# A nanobody at the isoleucine loop of enoyl-CoA hydratase

An isoleucine, next to a phenylalanine in a surface loop, marked this site on enoyl-CoA hydratase from Bacillota. The starting binder, a nanobody, met it with all three complementarity-determining regions (CDRs).

Target sequence: MIKQISYDDIRVGDSAIMNKRISVKDVESFAEILNDKDSFHVDEEVARKSIFGKRVCHGMHIASYISEVTGKELPGFGTIYLNQTLNFKTPVYLNSNITIEVKVLEKLPRRKLRMLTVIKDEDENLVLDGEAIVKVSK

Starting nanobody: QVQLQESGGGLVQAGGSLRLSCAASGTILSKSPTGWYRQAPGKEREFVATIFPSGSTAYADSVKGRFTISRDNAKNTVYLQMNSLKPEDTAVYYCAVVEPDDYLPAYWGQGTQVTVSS

Here is the predicted structure of the unmutated complex.
């Protein structure tokens, strides 16, 4: 079902949650788009020498799932992304599960929302947080 | 100046336990990722475990389930609890710290010897 929630039906405090498993293929696909061949995201020996010890997902790849939640769940289809702040806290290892949550903090003029955006890992550690400004389609 | 002091190594029979400590001065361990590495004779140094400022941890597959990394912020000390020790765990164990917001270890301790007899 395609969700498309009108601005008038949205309330401060409304939230949406999405769960994702981040596969090796997902990370390698993202790295290919970036032409990333040698980093601790793709090269096991580079990763082993780092403090991460094993390959970790690109932070911006993980953050991109915020856009999936806003585009599919809240507000849903037709949402226009205007601004995003990001604070990276904990690395995400390959084959990990994450939970993405968005929550309406404030309704702004011209059908805009300020939203809290948070990603946690399966142990409830904060992966990243920040805020988004989006425009609702209707 | 950053200084790291490992302690707690020694000789132990297979199946036994040891707890390593890494006390730091000149840096705050709760602000930076801190890791344990080990080097067996004739081998390259390898990753063992890391604890992040958030408290999240990561382990090499060979030690997962047997070793636990932890941090005492009040003592500015990181620990490695090593249970169910095997002869292949024999190595010099080093603790390491990165500069804040970095990913390669910049400061190393002197190392502590762990020897596991069969």
């Amino acid at each position: 079902m395609i969700k498309q929630i009108s601005y008038d039906d949205i309330r401060v405090g409304d939230s949406a949650i999405m769960n994702k498993r981040i596969s090796v293929k997902d990370v390698e696909s993202f790295a290919e788009i970036l032409n990333d061949k040698d980093s601790f995201h793709v090269d096991e020996e580079v990763a082993r020498k780092s403090i991460f010890g094993k390959r970790v997902c690109h932070g911006m790849h993980i953050a991109s799932y915020i856009s999936e939640v806003t585009g599919k769940e809240l507000p849903g289809f037709g949402t226009i992304y205007l601004n995003q702040t990001l604070n990276f806290k904990t690395p995400v290892y390959l084959n990990s599960n994450i939970t993405i949550e968005v929550k309406v903090l404030e309704k702004l003029p011209r059908r805009k929302l300020r939203m809290l955006t948070v990603i946690k890992d399966e142990d409830e550690n904060l992966v990243l947080d920040g805020e988004a400004i989006v425009k609702v389609s209707k | 100046q950053v200084q790291l002091q490992e302690s707690g190594g020694g000789l132990v029979q297979a199946g036994g336990s040891l707890r390593l400590s890494c006390a730091a001065s000149g840096t705050i361990l709760s602000k930076s990722p801190t890791g344990w590495y080990r080097q067996a004779p004739g081998k390259e140094r390898e990753f063992v475990a890391t604890i992040f400022p958030s408290g999240s941890t990561a382990y090499a597959d060979s030690v997962k389930g047997r070793f636990t990394i932890s941090r005492d912020n009040a003592k500015n000390t990181v620990y490695l609890q090593m249970n169910s020790l095997k002869p292949e765990d024999t190595a010099v164990y080093y603790c390491a710290v990165v500069e804040p917001d970095d990913y390669l270890p910049a400061y190393w301790g002197q190392g502590t010897q762990v020897t596991v007899s069969s």

Residues are numbered sequentially along each chain, not by an antibody scheme. Every structure and every change in binding was a computational prediction, unconfirmed by measurement.

The isoleucine, target I51, lay against binder P33, T50 and V98, while the neighbouring target F52 met binder F47, F52 and Y103. Each candidate was made from the best design so far, called the reference, and compared with it.

## CDR3 and the flank of CDR2

The binder was first altered by S56→N/Y103→E. S56 in CDR2 had grazed target T90, D121 and N125, while Y103 in CDR3 had rested on target F40 and F52 and shared a backbone hydrogen bond with I51. The predicted grip was greatly loosened, and no reliable bound arrangement emerged. A carboxylate probably suited the two phenylalanines poorly, although the mutations were not tested separately.

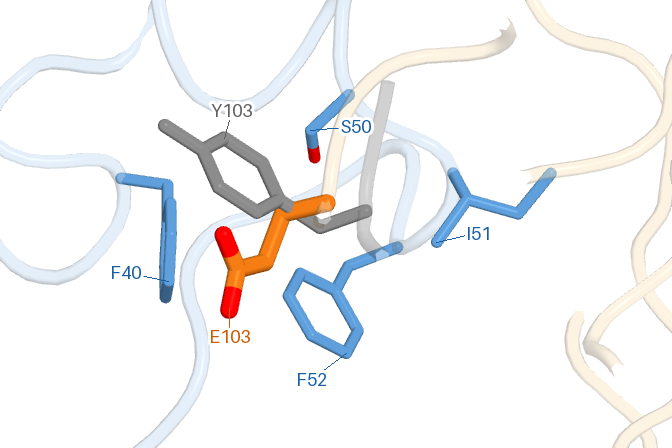
Y103→E beside target F40, S50, I51 and F52, with the old side chain gray, the new one orange and target residues blue. The close-ups each come from a single predicted structure, whose polar contacts are dashed; some don't hold up in repeat predictions, and the text doesn't count them.

L104→Y changed a CDR3 leucine that had only brushed target K49 and S50. The candidate was predicted to associate about as readily as the reference, which was retained. Tyrosine lay more fully against both residues, but the added contact apparently counted for little.

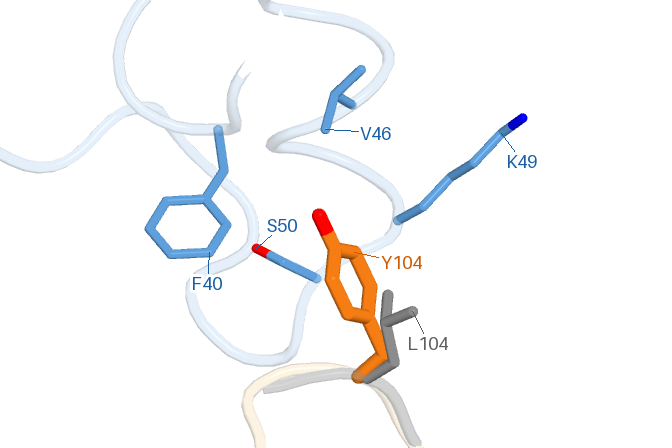
L104→Y with target F40, V46, K49 and S50.

A58→F enlarged a CDR2 residue that had sat against target Y93. Computed binding was worse than the reference's. The ring reached target T90 and P91 as well as Y93, but binder Y59 lost its backbone hydrogen bond to target K54, suggesting that the bulk displaced the adjoining backbone.

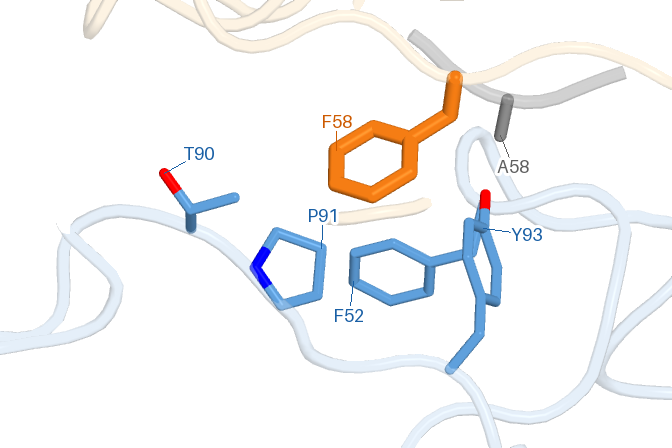
A58→F with target F52, T90, P91 and Y93.

P105→Q replaced a CDR3 proline in faint contact with target K49 and I51. The modelled grip was thereby much weakened, and the binder could not be placed with confidence. Proline restricts its own backbone, so it may have mattered mainly by shaping the loop.

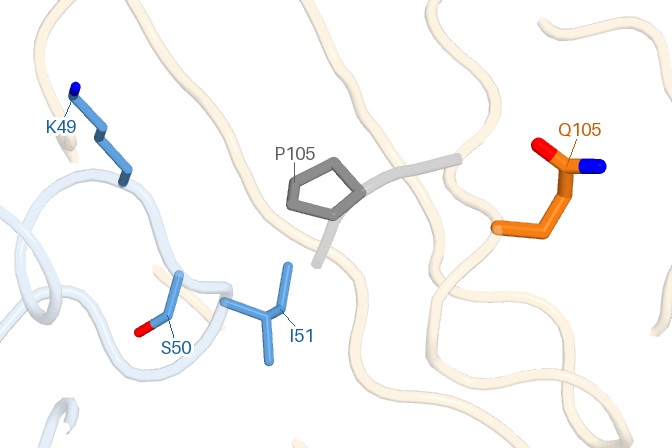
P105→Q, laid onto the earlier design's pose, with target K49, S50 and I51.

## Around target I51 and N125

P33→A/S56→G trimmed a CDR1 proline lying on target I51 and the serine skimming target T90, D121 and N125. This candidate was predicted to associate more readily and became the reference. A33 still met I51, and G56 remained just within reach of T90 and N125. The contacts neither explained the gain nor assigned it to either mutation.

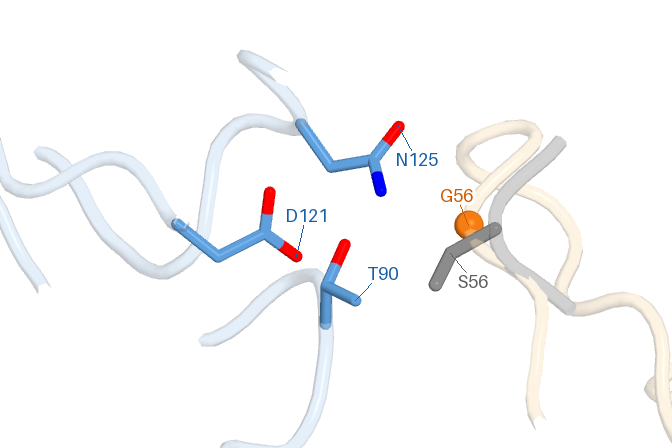
S56→G with target T90, D121 and N125.

S54→G/G55→E altered two CDR2 neighbours. S54 had leaned on target K89 and hydrogen-bonded to T90, while G55 had scarcely reached target N125. Against the reference, predicted binding was worse. G54 kept only glancing contacts, and E55 gained none. The lost hydrogen bond was a plausible cause, though moving a glycine could also have disturbed the turn.

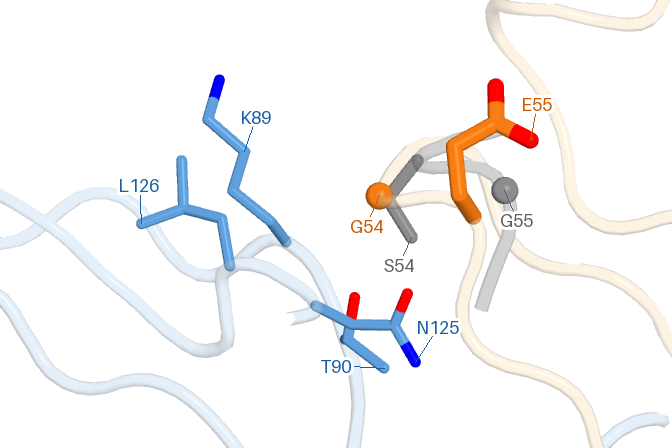
S54→G/G55→E with target K89, T90, N125 and L126.

G55→A/L104→I changed two marginal contacts, the first with target N125 and the second with target K49 and S50. The expected grip stayed about as it was, and neither mutation was kept. A55 still only grazed N125, while I104 settled against S50. Position 104 again seemed tolerant.

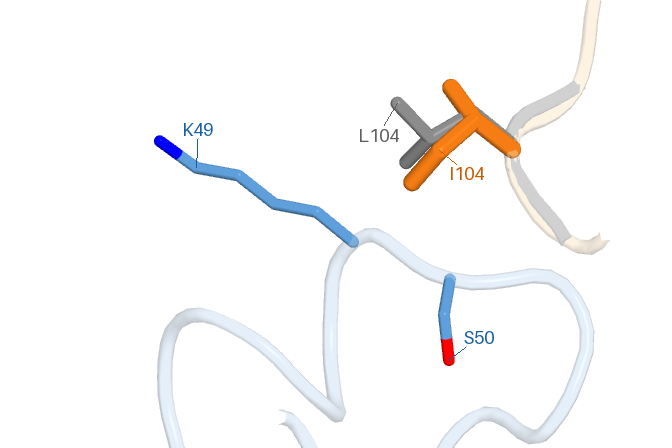
L104→I with target K49 and S50.

T50→I replaced a CDR2 threonine that had both pressed on target I51 and hydrogen-bonded to its backbone. The candidate was modelled as associating more readily and became the reference. I50 kept the packing without the bond, while binder Y37 in the framework switched its hydrogen bond from the backbone of target S50 to that of I51. A nonpolar neighbour probably suited the target's isoleucine, with Y37 supplying a polar partner for its backbone.

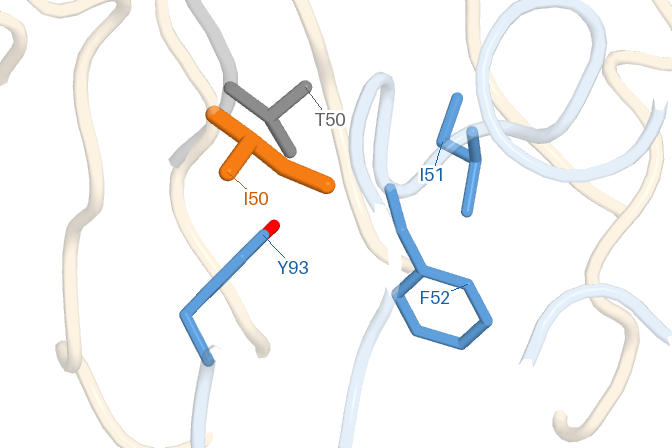
T50→I with target I51, F52 and Y93.

## The loops over target S50, I51 and F52

D102→L changed a CDR3 aspartate that had made no lasting contact with the target. Computed binding was far worse than the reference's. Leucine found no steady partner either, and binder A33 lost its contact with target I51. The effect was presumably indirect, perhaps because aspartate had supported the shape of the loop.

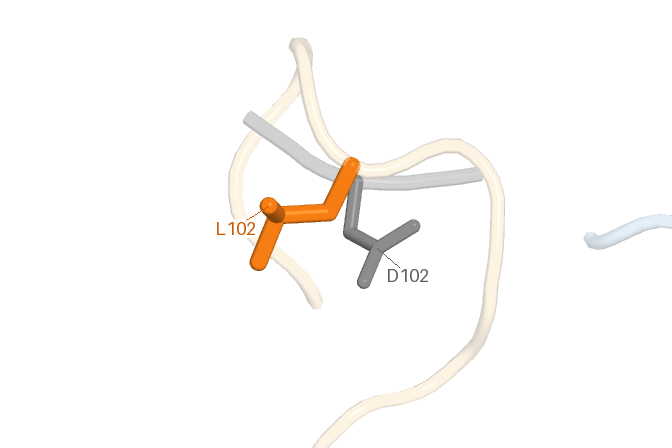
D102→L, with no target residue close enough to be drawn.

S54→Y/P105→L involved both CDR2 and CDR3. In this reference, S54 had touched target K89 and hydrogen-bonded to its backbone and to T90, while P105 had rested on target S50 and I51. The predicted grip was greatly loosened. Y54 touched K89 without either bond, and L105 had no stable contact. Target I51 also lost its packing with binder A33 and its backbone bond with Y103. The result echoed P105→Q, but either mutation could have contributed.

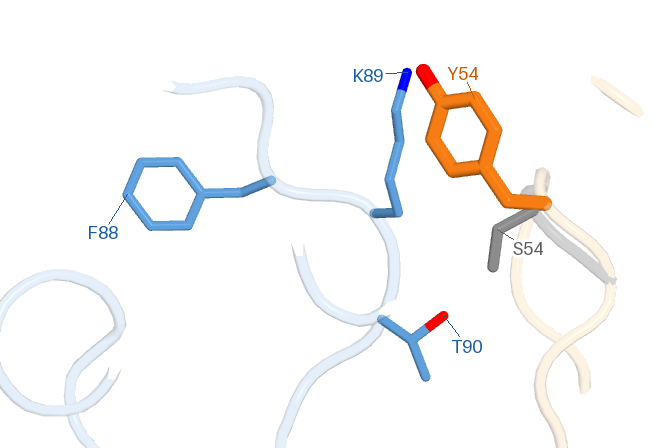
S54→Y with target F88, K89 and T90.

F52→W/Y59→E exchanged two CDR2 aromatics. Binder F52 had lain against target F52, T90 and P91, and Y59 had made a backbone hydrogen bond to target K54. The candidate was predicted to associate far less readily than the reference. E59 kept that bond, while W52 met target I51, F52 and P91 but left T90. Binder A33, R45 and F47 lost contacts with target I51, R48 and K54, respectively. The larger ring may have shifted the whole binder, though a role for the new charge could not be excluded.

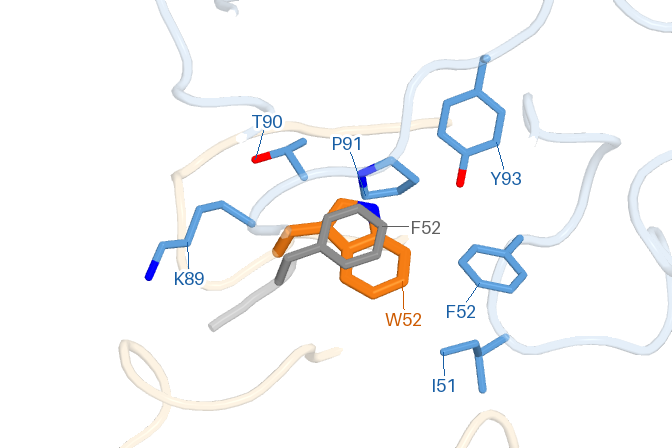
Binder F52→W with target I51, F52, K89, T90, P91 and Y93.

V98→S placed a small polar residue in CDR3, where valine had touched target I51. Against the reference, computed binding was better, and the mutation was carried forward. Serine still lay against I51, so the contacts offered no clear explanation. Reduced crowding was one possibility.

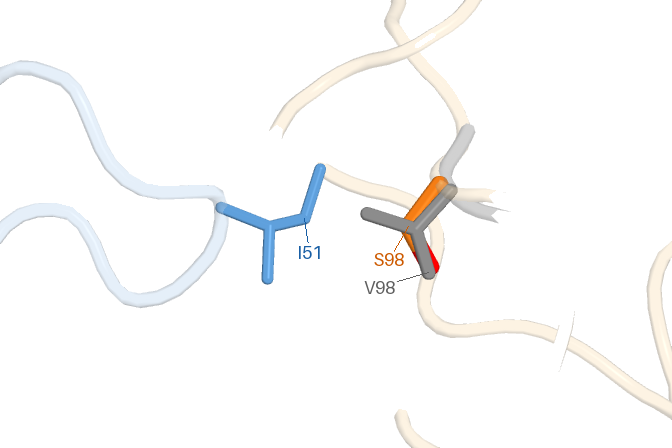
V98→S with target I51.

## The aromatic patch and the K89–T90 edge

The binder was altered by F52→Y, adding a hydroxyl to the ring that had covered target F52, T90 and P91. Its predicted grip was essentially unchanged, so phenylalanine stayed. Tyrosine preserved those contacts and added a hydrogen bond to target Y93, which perhaps only repaid the cost of taking the hydroxyl out of water.

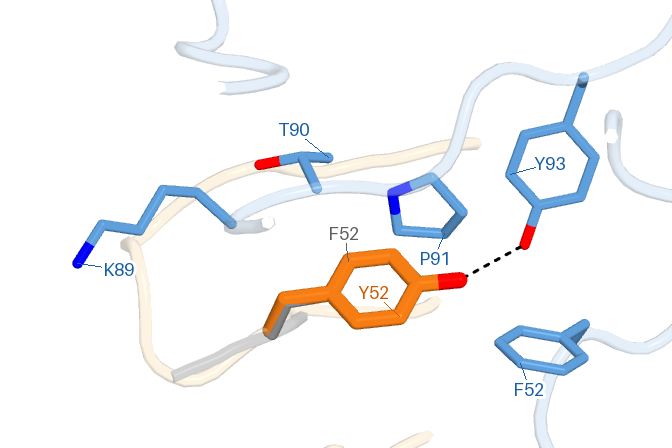
Binder F52→Y with target F52, K89, T90, P91 and Y93.

F52→S/Y103→N removed that same CDR2 ring, together with the CDR3 ring on target F40 and F52. The candidate was expected to associate far less readily than the reference. S52 merely brushed target K89 and T90, whereas N103 still touched both phenylalanines and kept the backbone bond to target I51. Loss of buried aromatic surface was the likely cause, with each position's share unresolved.

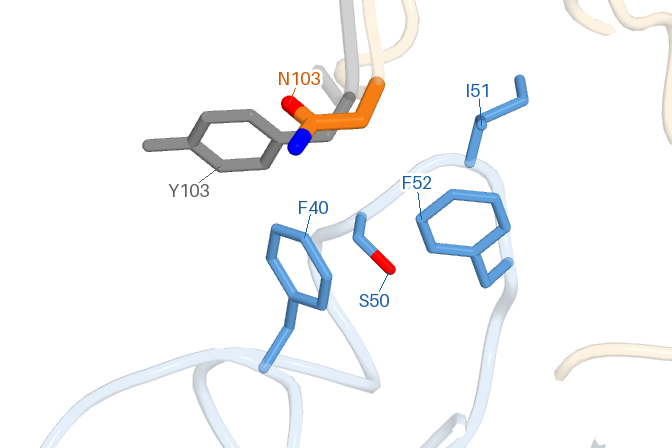
Y103→N with target F40, S50, I51 and F52.

Y103→L alone put an aliphatic side chain where tyrosine had spanned target F40 and F52 and bonded, backbone to backbone, with I51. Predicted binding was far worse than the reference's. Leucine retained only the contact with target F52. Hydrophobicity alone thus seemed insufficient, and the reach and flat face of the ring probably mattered.

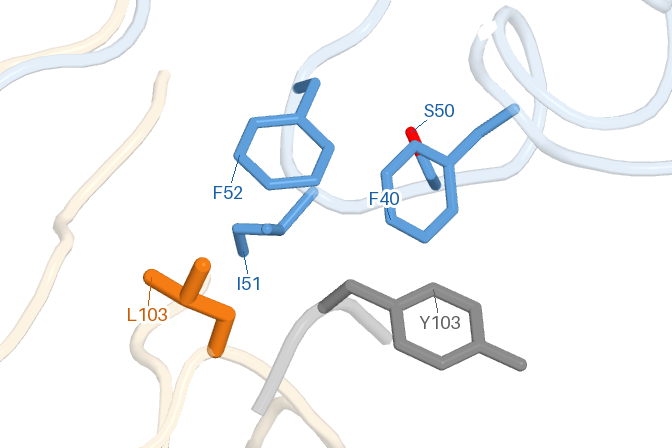
Y103→L with target F40, S50, I51 and F52.

S54→K/Y59→N replaced the serine hydrogen-bonded to target K89 and T90, and the tyrosine with a backbone bond to target K54. The modelled grip was much weakened. These bonds all disappeared, N59 only skimmed target K54, and the binder's new lysine lay against target K89. Repulsion between like charges may have compounded the losses, though neither mutation was isolated.

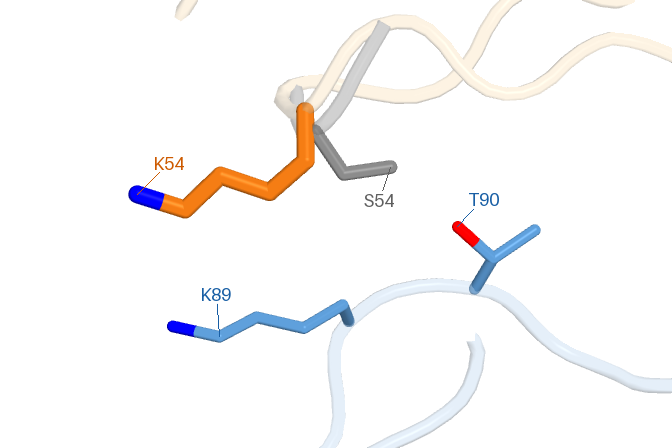
Binder S54→K with target K89 and T90.

## The interface as a whole

The best design carried P33→A/T50→I/S56→G/V98→S. It was predicted to bind far better than the starting nanobody, through a confidently modelled interface.

Final nanobody: QVQLQESGGGLVQAGGSLRLSCAASGTILSKSATGWYRQAPGKEREFVAIIFPSGGTAYADSVKGRFTISRDNAKNTVYLQMNSLKPEDTAVYYCAVSEPDDYLPAYWGQGTQVTVSS

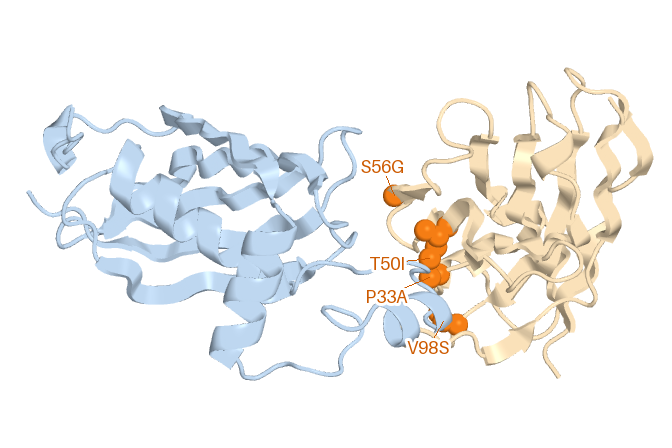
The whole final complex, with the target pale blue, the binder pale orange and the side chains that differ from the start as orange spheres.

The predictions favored a binder that surrounded target I51 with isoleucine at position 50, small side chains at 33 and 98, and proline at 105, while Y37 and the backbone of Y103 hydrogen-bonded to its backbone. Alanine at 33 was supported only jointly with glycine at 56. Around target F52 they favored aromatic rings on the binder: the unvaried F47, phenylalanine or tyrosine at 52, and tyrosine at 103, which also reached target F40.

At the edge, they favored a small hydrogen-bonding serine at binder position 54 for target K89 and T90, and alanine at 58 against target Y93. The final model also had salt bridges from binder E44 and K64 to target R48 and D123, respectively, though their value was untested. Extra contact at binder position 104 brought no clear predicted gain.

The clearest changes to avoid in the binder, on these predictions, were bulk at 58, loss of the ring at 103, loss of P105, and leucine in place of D102, even though that aspartate had no steady target contact. Paired mutations also argued, less directly, against tryptophan or serine at 52 and against glycine, tyrosine or lysine at 54.